# Designing a Helical Binder for an Archaeal UPF0147 Protein

How does a small protein hold a surface that is oily in the middle and charged around the edge? The target, a UPF0147 family protein from Archaea, poses that problem. Its helices offer a strip of leucine, valine, alanine, threonine and tyrosine, flanked by acidic residues. A binder needs nonpolar side chains for the strip and well-placed polar or basic ones for the rim.

The binder here is a minibinder of 75 residues, using two helices. Nothing below was measured in a laboratory: the structures are computed, and each effect is called from how a structure prediction model scores the interface.

Target sequence: MTSVDEVITLLKEISEDPHATKNTKSKIEGIIKILSAEEELSMRLNKASHELDELASNSDIDSYTRTQLLGVVSALETVDEE

Starting design: PTAREVLAALAELTEALLAAITRVRRLKRRLRRAPRRSSREEIRREIREYKSIVREIRRDRRGLRRQFRRLRRLQ

Backbone model:
Amino acid sequence: MTSVDEVITLLKEISEDPHATKNTKSKIEGIIKILSAEEELSMRLNKASHELDELASNSDIDSYTRTQLLGVVSALETVDEE
Amino acid sequence: PTAREVLAALAELTEALLAAITRVRRLKRRLRRAPRRSSREEIRREIREYKSIVREIRRDRRGLRRQFRRLRRLQ
């Protein structure tokens, strides 16, 4: 079972990669803020999923980073709401 | 293997991961609509099988990620 905290941890690991671009790190920080916001879980998950899909689809993202972002997409899809 | 080869393998596993997740979601929707107990039991079994596949793919991806980062540092 995957939690929001686990997704945030995965995103932080991607952001801390010294090879990640400044734009990628900035976008990831925005997604972490969405997930950490004081909103209902379903709203946070939907917004984060949308932003993450857009980032992962960007042609400027290197292949390794894209595989990691898609791993986070899969993790978001498995977060269970209570 | 080279960093490029490890990255290609990681990309392939990532596609398989997304496909398996999609399959689990589709099976969960079918489960909610299944009319008979026997059909529901079979669908639950398939979900468990695909969840096991997802866990294995995630494990393998973690290994390839570590290998890729190691090879990238050596360059």
């Amino acid at each position: 079972m995957t939690s929001v905290d686990e997704v945030i941890t995965l995103l932080k690991e991607i952001s801390e990669d010294p090879h990640a671009t400044k734009n990628t790190k900035s976008k990831i920080e925005g997604i972490i803020k969405i997930l950490s916001a004081e909103e209902e879980l379903s709203m946070r998950l939907n917004k984060a999923s949308h932003e993450l899909d857009e980032l992962a689809s960007n042609s400027d993202i290197d292949s390794y980073t894209r595989t990691q972002l898609l791993g986070v997409v899969s993790a978001l899809e498995t977060v269970d709401e209570e | 293997p080279t960093a490029r080869e490890v990255l290609a393998a990681l990309a392939e596993l990532t596609e398989a991961l997304l496909a398996a997740i999609t399959r689990v979601r589709r099976l969960k929707r079918r489960l909610r609509r299944a009319p008979r107990r026997s059909s529901r039991e079979e669908i639950r079994r398939e979900i468990r099988e695909y969840k096991s596949i997802v866990r294995e793919i995630r494990r393998d991806r973690r290994g390839l990620r570590r290998q890729f980062r190691r090879l990238r540092r050596l360059q």

Each round applies its substitutions to the baseline, the best design so far. At the start, helix 1 lays leucines along target residues Tyr64 to Ser74, while helix 2 brings mostly arginines.

## Round 1: R58L, F68L, R72Q

What happens when helix 2 gives up two positive charges and an aromatic ring?

Prediction: the trio is expected to reduce affinity greatly, so the baseline stays. Arg58 hydrogen-bonds to target Ser74; Leu58 instead touches Gly71, Ser74 and Ala75. Leu68 loses Phe68's contact with Tyr64, and Gln72 loses Arg72's salt bridge to Asp17 and its contacts with His19. The pose also shifts. Lost charge and aromatic contact probably matter, but the three effects cannot be separated.

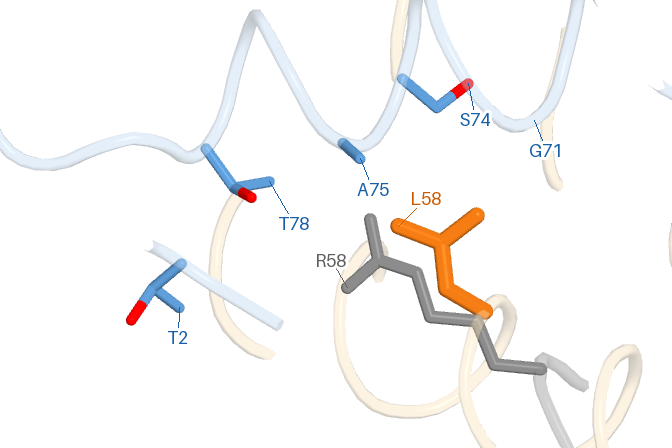
Close-up of R58L, with the old side chain gray, the new one orange and target residues, including Gly71, Ser74 and Ala75, blue. The close-ups each come from a single predicted structure, whose polar contacts are dashed; a bond that most other predictions lack is treated as absent in the text.

## Round 2: R65M, R72E

Can helix 2 trade one arginine for a flexible nonpolar chain and another for an acid?

Prediction: a large reduction in affinity is expected, and the baseline is unchanged. Met65 keeps Arg65's contacts with target Tyr64 and Gln68. Glu72 keeps a hydrogen bond to His19 but loses the salt bridge to Asp17, plausibly because like charges repel. The pose moves too, and Leu7 lets go of Ser63 and Tyr64, so the cause stays open.

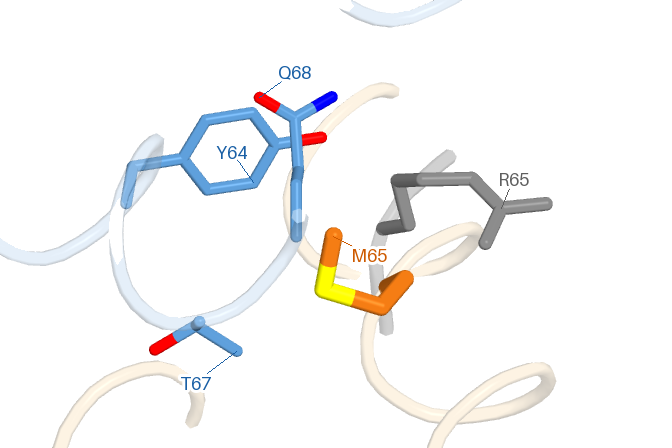
Close-up of R65M near target residues Tyr64, Thr67 and Gln68.

## Round 3: R58T, R72L

Would a short polar residue at 58 and an oily one at 72 serve as well as two arginines?

Prediction: the pair is expected to reduce affinity greatly; the baseline holds. The model finds no dependable placement for this variant, so its new contacts cannot be read. At stake are Arg58's hydrogen bonds to target Ser74 and Arg72's salt bridge to Asp17. Neither replacement carries a charge, a likely handicap.

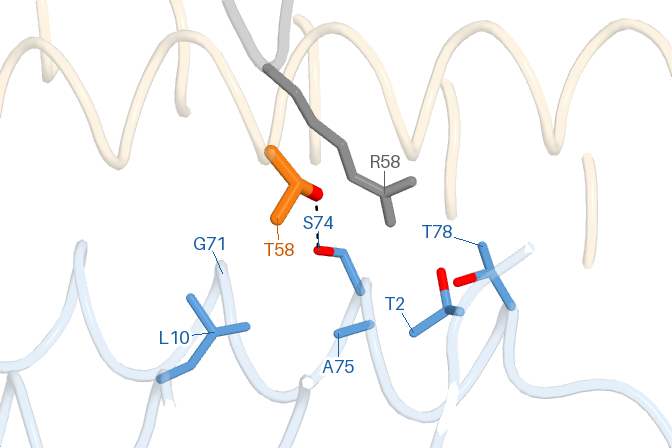
Close-up of R58T near target residues Gly71, Ser74 and Ala75.

## Round 4: T14K, L17N, R72T

How does helix 1 fare with a lysine at 14 and an asparagine at 17, while helix 2 takes a threonine at 72?

Prediction: affinity is expected to fall sharply, and the baseline remains. Again the complex has no reliable pose. In the baseline, Thr14 touches target Thr67 and Leu70, and Leu17 touches Ser74. Adding charge and polarity along this largely nonpolar strip is a plausible problem, though R72T may contribute.

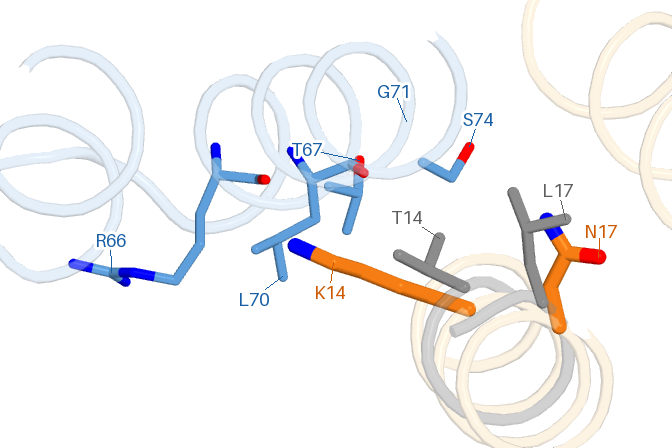
Close-up of T14K and L17N, laid onto the earlier design's pose, near target residues Thr67, Leu70 and Ser74.

## Round 5: L17K, R25W

What if helix 1 gains a charge at 17 and swaps one for a large aromatic ring at 25?

Prediction: the pair is expected to leave affinity about level, so it is not carried forward. The binder adopts a different pose. Lys17 forms salt bridges with target Asp53 and Glu77, while Trp25, no longer paired with Glu77, lies against Ser57, Ile61, Asp62, Ser63 and Arg66. This result therefore says little about either side chain in the original pose.

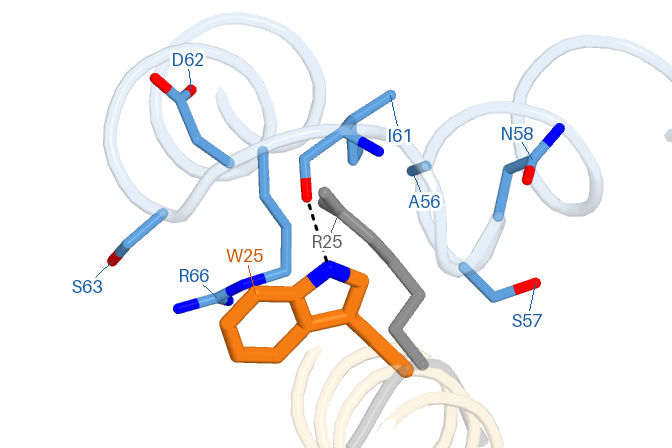
Close-up of R25W, with the old binder laid onto the new pose, near target residues Ser57, Ile61 and Arg66.

## Round 6: L7M, T14I, R25T

Can helix 1 accept two nonpolar replacements, at 7 and 14, while losing its charge at 25?

Prediction: this combination is expected to reduce affinity greatly, leaving the baseline in place. No trustworthy pose emerges. The baseline's Leu7 meets target Ser63 and Tyr64, Thr14 meets Thr67 and Leu70, and Arg25 pairs with Glu77. Threonine cannot replace that last charge pairing, one possible reason among three changes.

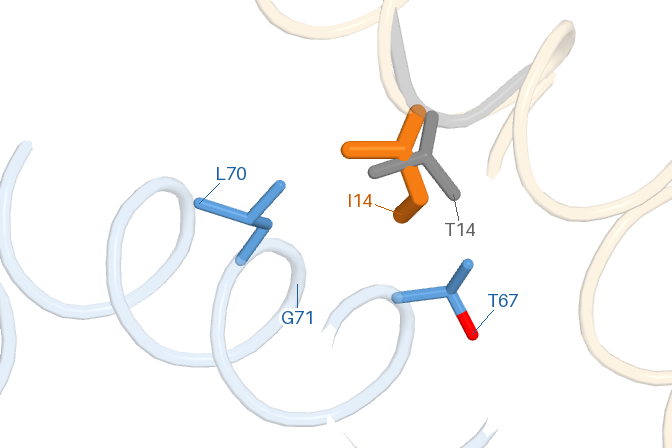
Close-up of T14I, laid onto the earlier design's pose, near target residues Thr67, Leu70 and Gly71.

## Round 7: I21V, R55H, R65N

What follows from a slight trim at 21 on helix 1, and two arginines becoming smaller polar residues on helix 2?

Prediction: the three together are expected to enhance affinity, and all become part of the new baseline. Val21 keeps Ile21's contact with target Glu77 and adds Thr78. Asn65 exchanges contacts with Tyr64 and Gln68 for a hydrogen bond to Gln68, while Arg69 now also rests against Tyr64. Position 55 has no lasting contact before or after. A smaller residue at 65 may suit the space better, but no variant isolates it.

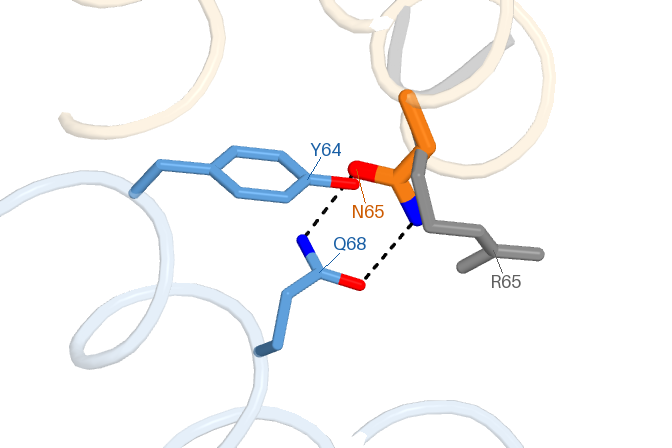
Close-up of R65N near target residues Tyr64 and Gln68.

## Round 8: L7E, L17F

Helix 1 now takes an acid at 7 and a ring at 17: does the surface accept both?

Prediction: a large loss of affinity is expected, and the baseline stays. Glu7 replaces Leu7's nonpolar contacts with hydrogen bonds to target Ser63 and the backbone of Tyr64. Phe17 keeps Ser74 and adds Gly71, yet Arg58 loses its hydrogen bonds to Ser74. Charge in place of an oily chain is a likely cost, though the phenylalanine may share it.

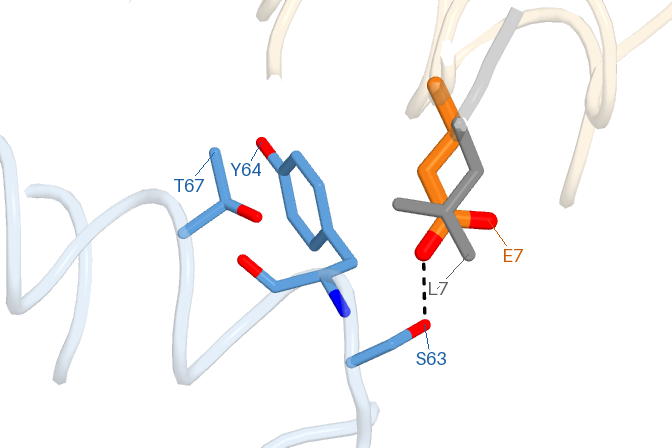
Close-up of L7E near target residues Ser63, Tyr64 and Thr67.

## Round 9: L18M, N65M, R72E

Do two methionines, one on each helix, offset a charge reversal at 72?

Prediction: affinity is expected to stay about the same; none of the three is kept. Met18 holds target Leu70 and exchanges Ser74 for Val73. Met65 touches Tyr64 but loses Asn65's hydrogen bond to Gln68. Glu72 gives up the Asp17 salt bridge and keeps a hydrogen bond to His19. Arg25 gains Ser49 and Asp53, while Arg58 loses Ser74; these gains and losses may balance.

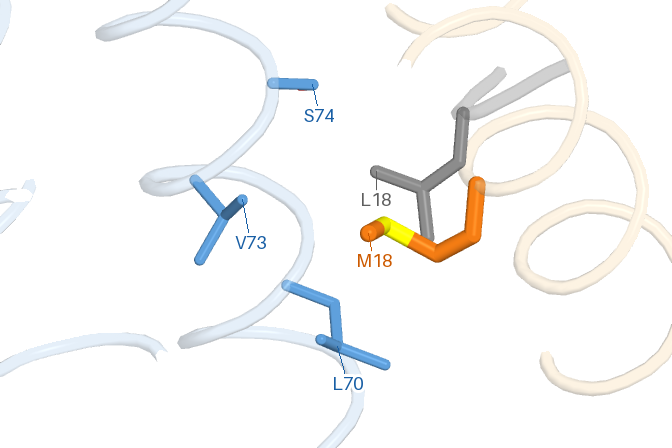
Close-up of L18M near target residues Leu70, Val73 and Ser74.

## Round 10: L10Y, K28N, R72I

Is there room for a tyrosine at 10 if helix 1 also loses a charge at 28 and helix 2 loses one at 72?

Prediction: the set is expected to reduce affinity greatly, so the baseline holds. The model reaches no dependable pose. Leu10 normally touches target Tyr64 and Thr67, and Arg72 pairs with Asp17. Tyrosine's bulk and the lost charge are both plausible causes.

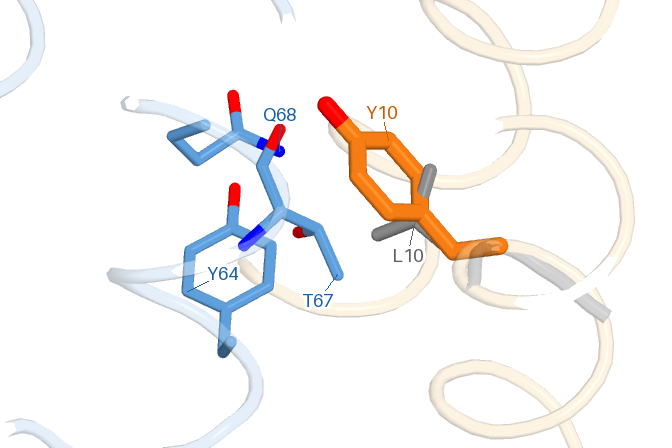
Close-up of L10Y, laid onto the earlier design's pose, near target residues Tyr64, Thr67 and Gln68.

## Round 11: L7A, R72V

How much can be trimmed from 7 on helix 1 and 72 on helix 2?

Prediction: these substitutions are expected to weaken binding greatly, and the baseline is retained. Ala7 loses Leu7's contacts with target Ser63 and Tyr64; Val72 loses Arg72's contacts with Asp17 and His19. Both new side chains are probably too short or too nonpolar to replace what they remove.

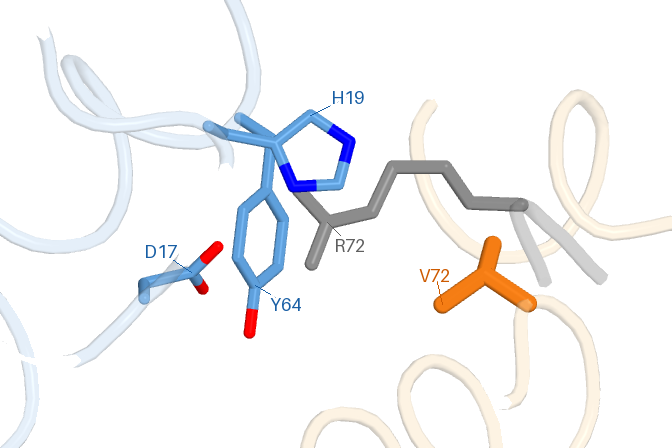
Close-up of R72V near target residues Asp17, His19 and Tyr64.

## Round 12: L7F, L18M

What if helix 1 takes a ring at 7 and a flexible methionine at 18?

Prediction: the pair is expected to enhance affinity, and both substitutions join the baseline. Phe7 keeps target Ser63 and Tyr64 and adds Thr67. Met18 keeps Leu70 and trades Ser74 for Val73. Arg25 also gains Ser49 and Asp53, although Arg58 loses its hydrogen bonds to Ser74. A larger nonpolar surface at 7 is a reasonable explanation, but credit belongs to the pair.

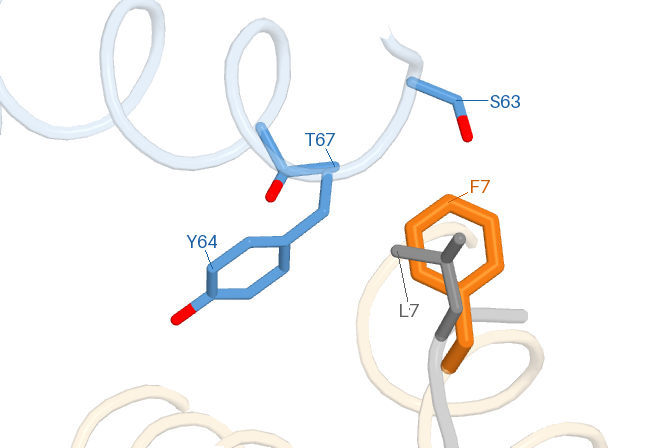
Close-up of L7F near target residues Ser63, Tyr64 and Thr67.

## Round 13: L17N, M18E

Can the middle of helix 1 turn polar at 17 and acidic at 18?

Prediction: the pair is expected to reduce affinity, and the baseline stays. Asn17 exchanges Leu17's contact with target Ser74 for a hydrogen bond. Glu18 still touches Leu70 but loses Val73. New contacts from Arg58 and Asn65 do not rescue the design; a charge beside oily residues is a likely penalty.

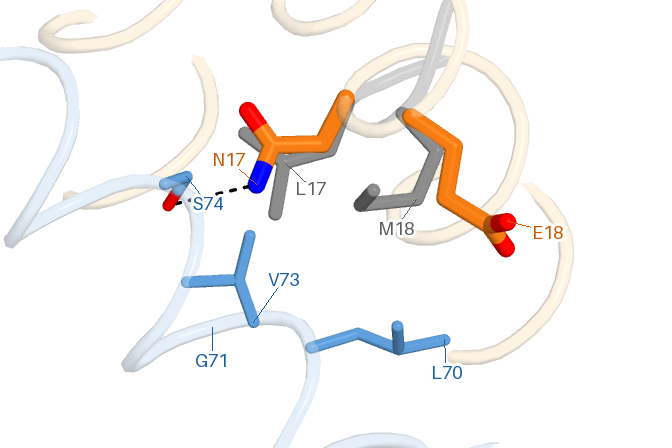
Close-up of L17N and M18E near target residues Leu70, Val73 and Ser74.

## Round 14: L17F, M18V, R72Q

Does helix 1 tolerate a larger residue at 17 beside a smaller one at 18, with glutamine at 72 on helix 2?

Prediction: affinity is expected to drop greatly; nothing is carried forward. There is no reliable pose to interpret. The baseline contacts at risk are Leu17 with target Ser74, Met18 with Leu70 and Val73, and Arg72 with Asp17 and His19. Changed size and lost charge are both possible reasons.

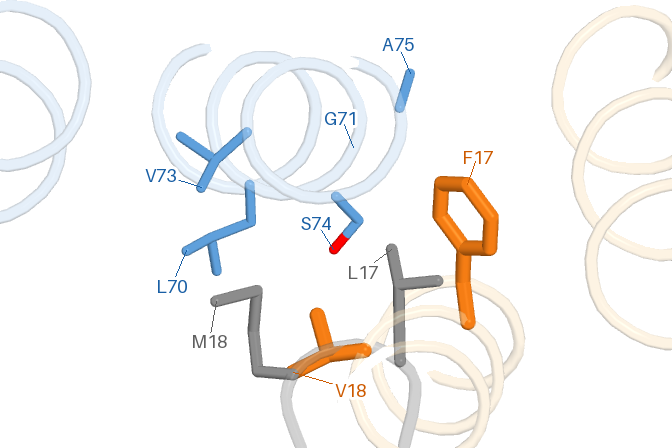
Close-up of L17F and M18V near target residues Leu70, Val73 and Ser74.

## Round 15: R61Q, N65Y

Would helix 2 gain from a tyrosine at 65 while 61 loses its charge?

Prediction: the two are expected to reduce affinity, so the baseline is unchanged. Tyr65 gathers contacts with target Tyr64, Thr67 and Gln68, including hydrogen bonds. Yet Gln61 loses Arg61's hydrogen bond to the backbone of Thr67, and Leu10 loses Tyr64 and Thr67. The bulky ring may crowd its neighbors, so more contacts at one position need not help overall.

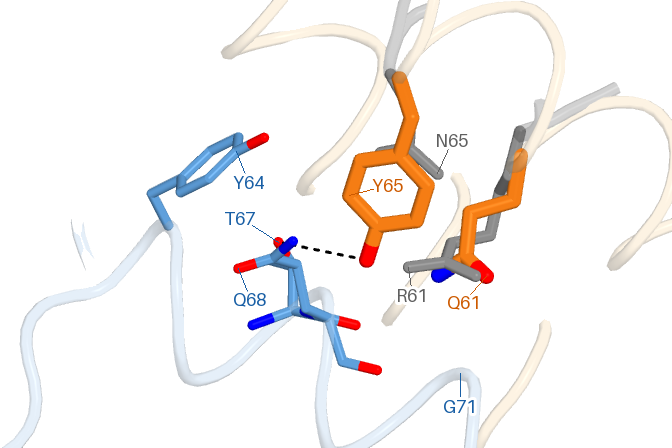
Close-up of N65Y and R61Q near target residues Tyr64, Thr67 and Gln68.

## Round 16: K51M, F68I

On helix 2, can methionine stand in for lysine at 51, and isoleucine for the ring at 68?

Prediction: a large reduction in affinity is expected, and the baseline holds. Met51 loses Lys51's salt bridge to target Asp80 and nearly all contact with Thr78. Ile68 still reaches Tyr64. Arg25 also loses Ser49 and Asp53. The missing charge at 51 is a likely contributor, with F68I not excluded.

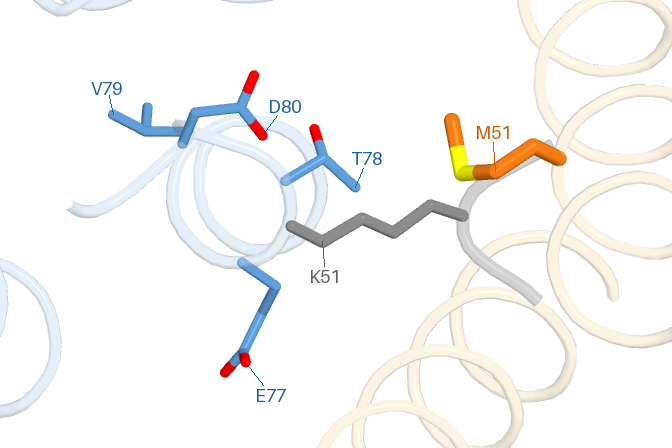
Close-up of K51M near target residues Thr78 and Asp80.

## Round 17: R25S, R69Q

What remains when each helix swaps an arginine for a shorter, uncharged residue?

Prediction: the pair is expected to reduce affinity greatly, leaving the baseline as it was. No confident placement is available. Arg25 pairs with target Asp53 and Glu77, and Arg69 contacts Tyr64; serine cannot supply the former's charge, which plausibly hurts.

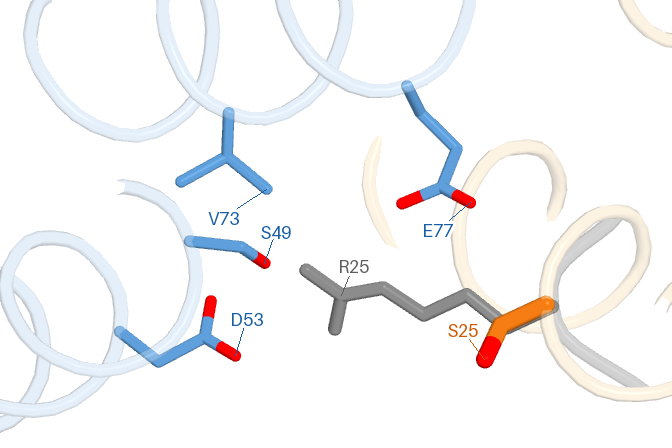
Close-up of R25S, laid onto the earlier design's pose, near target residues Ser49, Asp53 and Glu77.

## Round 18: K51R, R69Q

If 51 stays positive but becomes arginine, can glutamine replace the arginine at 69?

Prediction: affinity is again expected to fall greatly, and the baseline remains. Arg51 loses contact with target Thr78 and Asp80 despite keeping its charge. Gln69 keeps a hydrogen bond to Tyr64 but not the broader contact. Arg25 loses Ser49 and Asp53, while Arg58 gains hydrogen bonds to Ser74 and Thr78. Charge alone seems insufficient at 51, though R69Q clouds the reading.

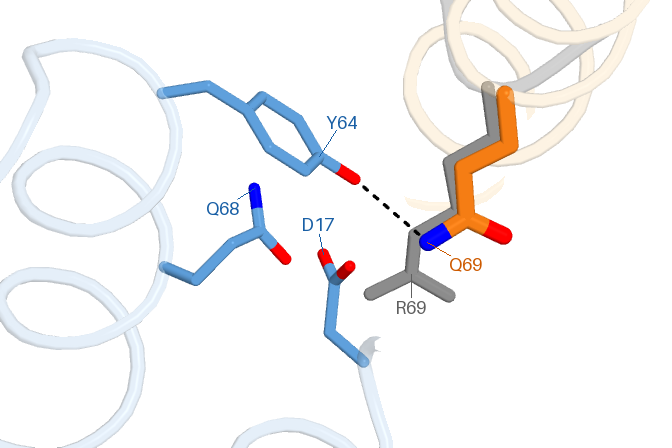
Close-up of R69Q near target residues Asp17, Tyr64 and Gln68.

## Round 19: F7L, R72E

Does returning 7 to leucine matter when 72 becomes acidic?

Prediction: the pair is expected to leave affinity essentially unchanged, so the baseline keeps Phe7 and Arg72. Leu7 retains target Ser63 and Tyr64 but loses Thr67. Glu72 exchanges the Asp17 salt bridge for a hydrogen bond to His19. The contacts do not clearly explain why these losses cost so little.

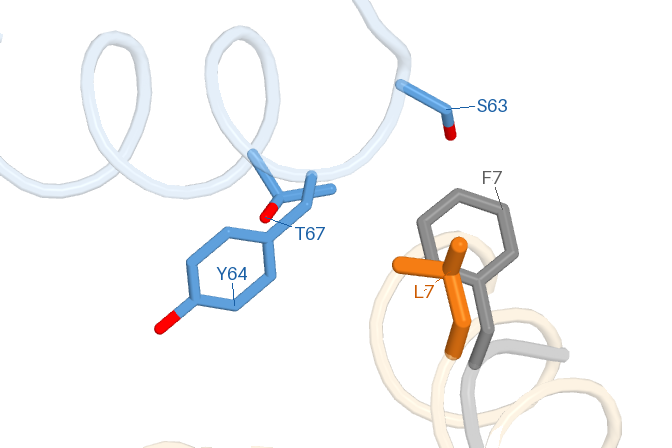
Close-up of F7L near target residues Ser63, Tyr64 and Thr67.

## The Overall Best Design

The best design is the baseline set in round 12. It carries L7F, L18M, I21V, R55H and R65N, and is predicted to bind better than the start.

Final design: PTAREVFAALAELTEALMAAVTRVRRLKRRLRRAPRRSSREEIRREIREYKSIVHEIRRDRRGLNRQFRRLRRLQ

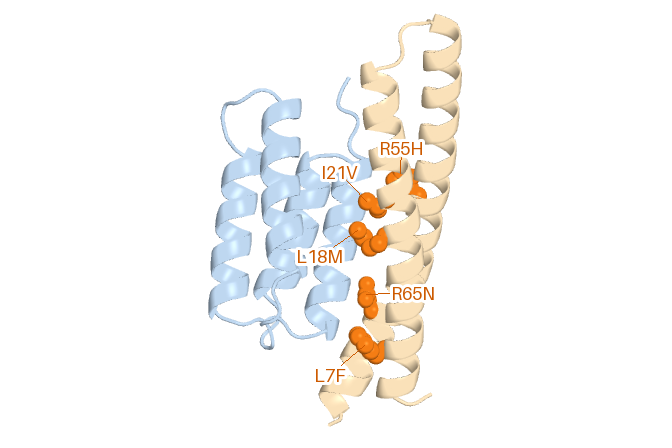
The whole final complex, with the target pale blue, the binder pale orange and the side chains that differ from the start shown as orange spheres.

## What This Target Wants from a Binder

The predictions favor a nonpolar face on helix 1. Binder positions 7, 10, 14, 17, 18 and 21 line the target's strip from Ser63 to Glu77. Phenylalanine or leucine suits 7, whereas alanine, glutamate and methionine appear only in rounds with large losses. Leucine remains the choice at 10 and 17, methionine or leucine fits 18, and valine serves at 21. Threonine stays at 14, where lysine and isoleucine were tried only in losing combinations.

Around that strip, the predictions favor basic residues: Arg25 facing target Asp53 and Glu77, Lys28 facing Glu77, Lys51 facing Asp80, and Arg58 facing Glu6. On helix 2, Arg61 reaches the backbone of Thr67, while Phe68 and Arg69 engage Tyr64. Asparagine works at 65, and methionine there is tolerated in one round; a bulky tyrosine is less promising.

Position 72 teaches caution. Arginine pairs with Asp17, yet glutamate accompanies no predicted change in two rounds and a large loss in another. Uncharged replacements appear only in losing rounds.

Avoid placing charge on the oily strip, stripping charge from the rim, or judging a substitution by its own contacts alone. Most substitutions were tried together, so these are leanings, not proven rules for single residues.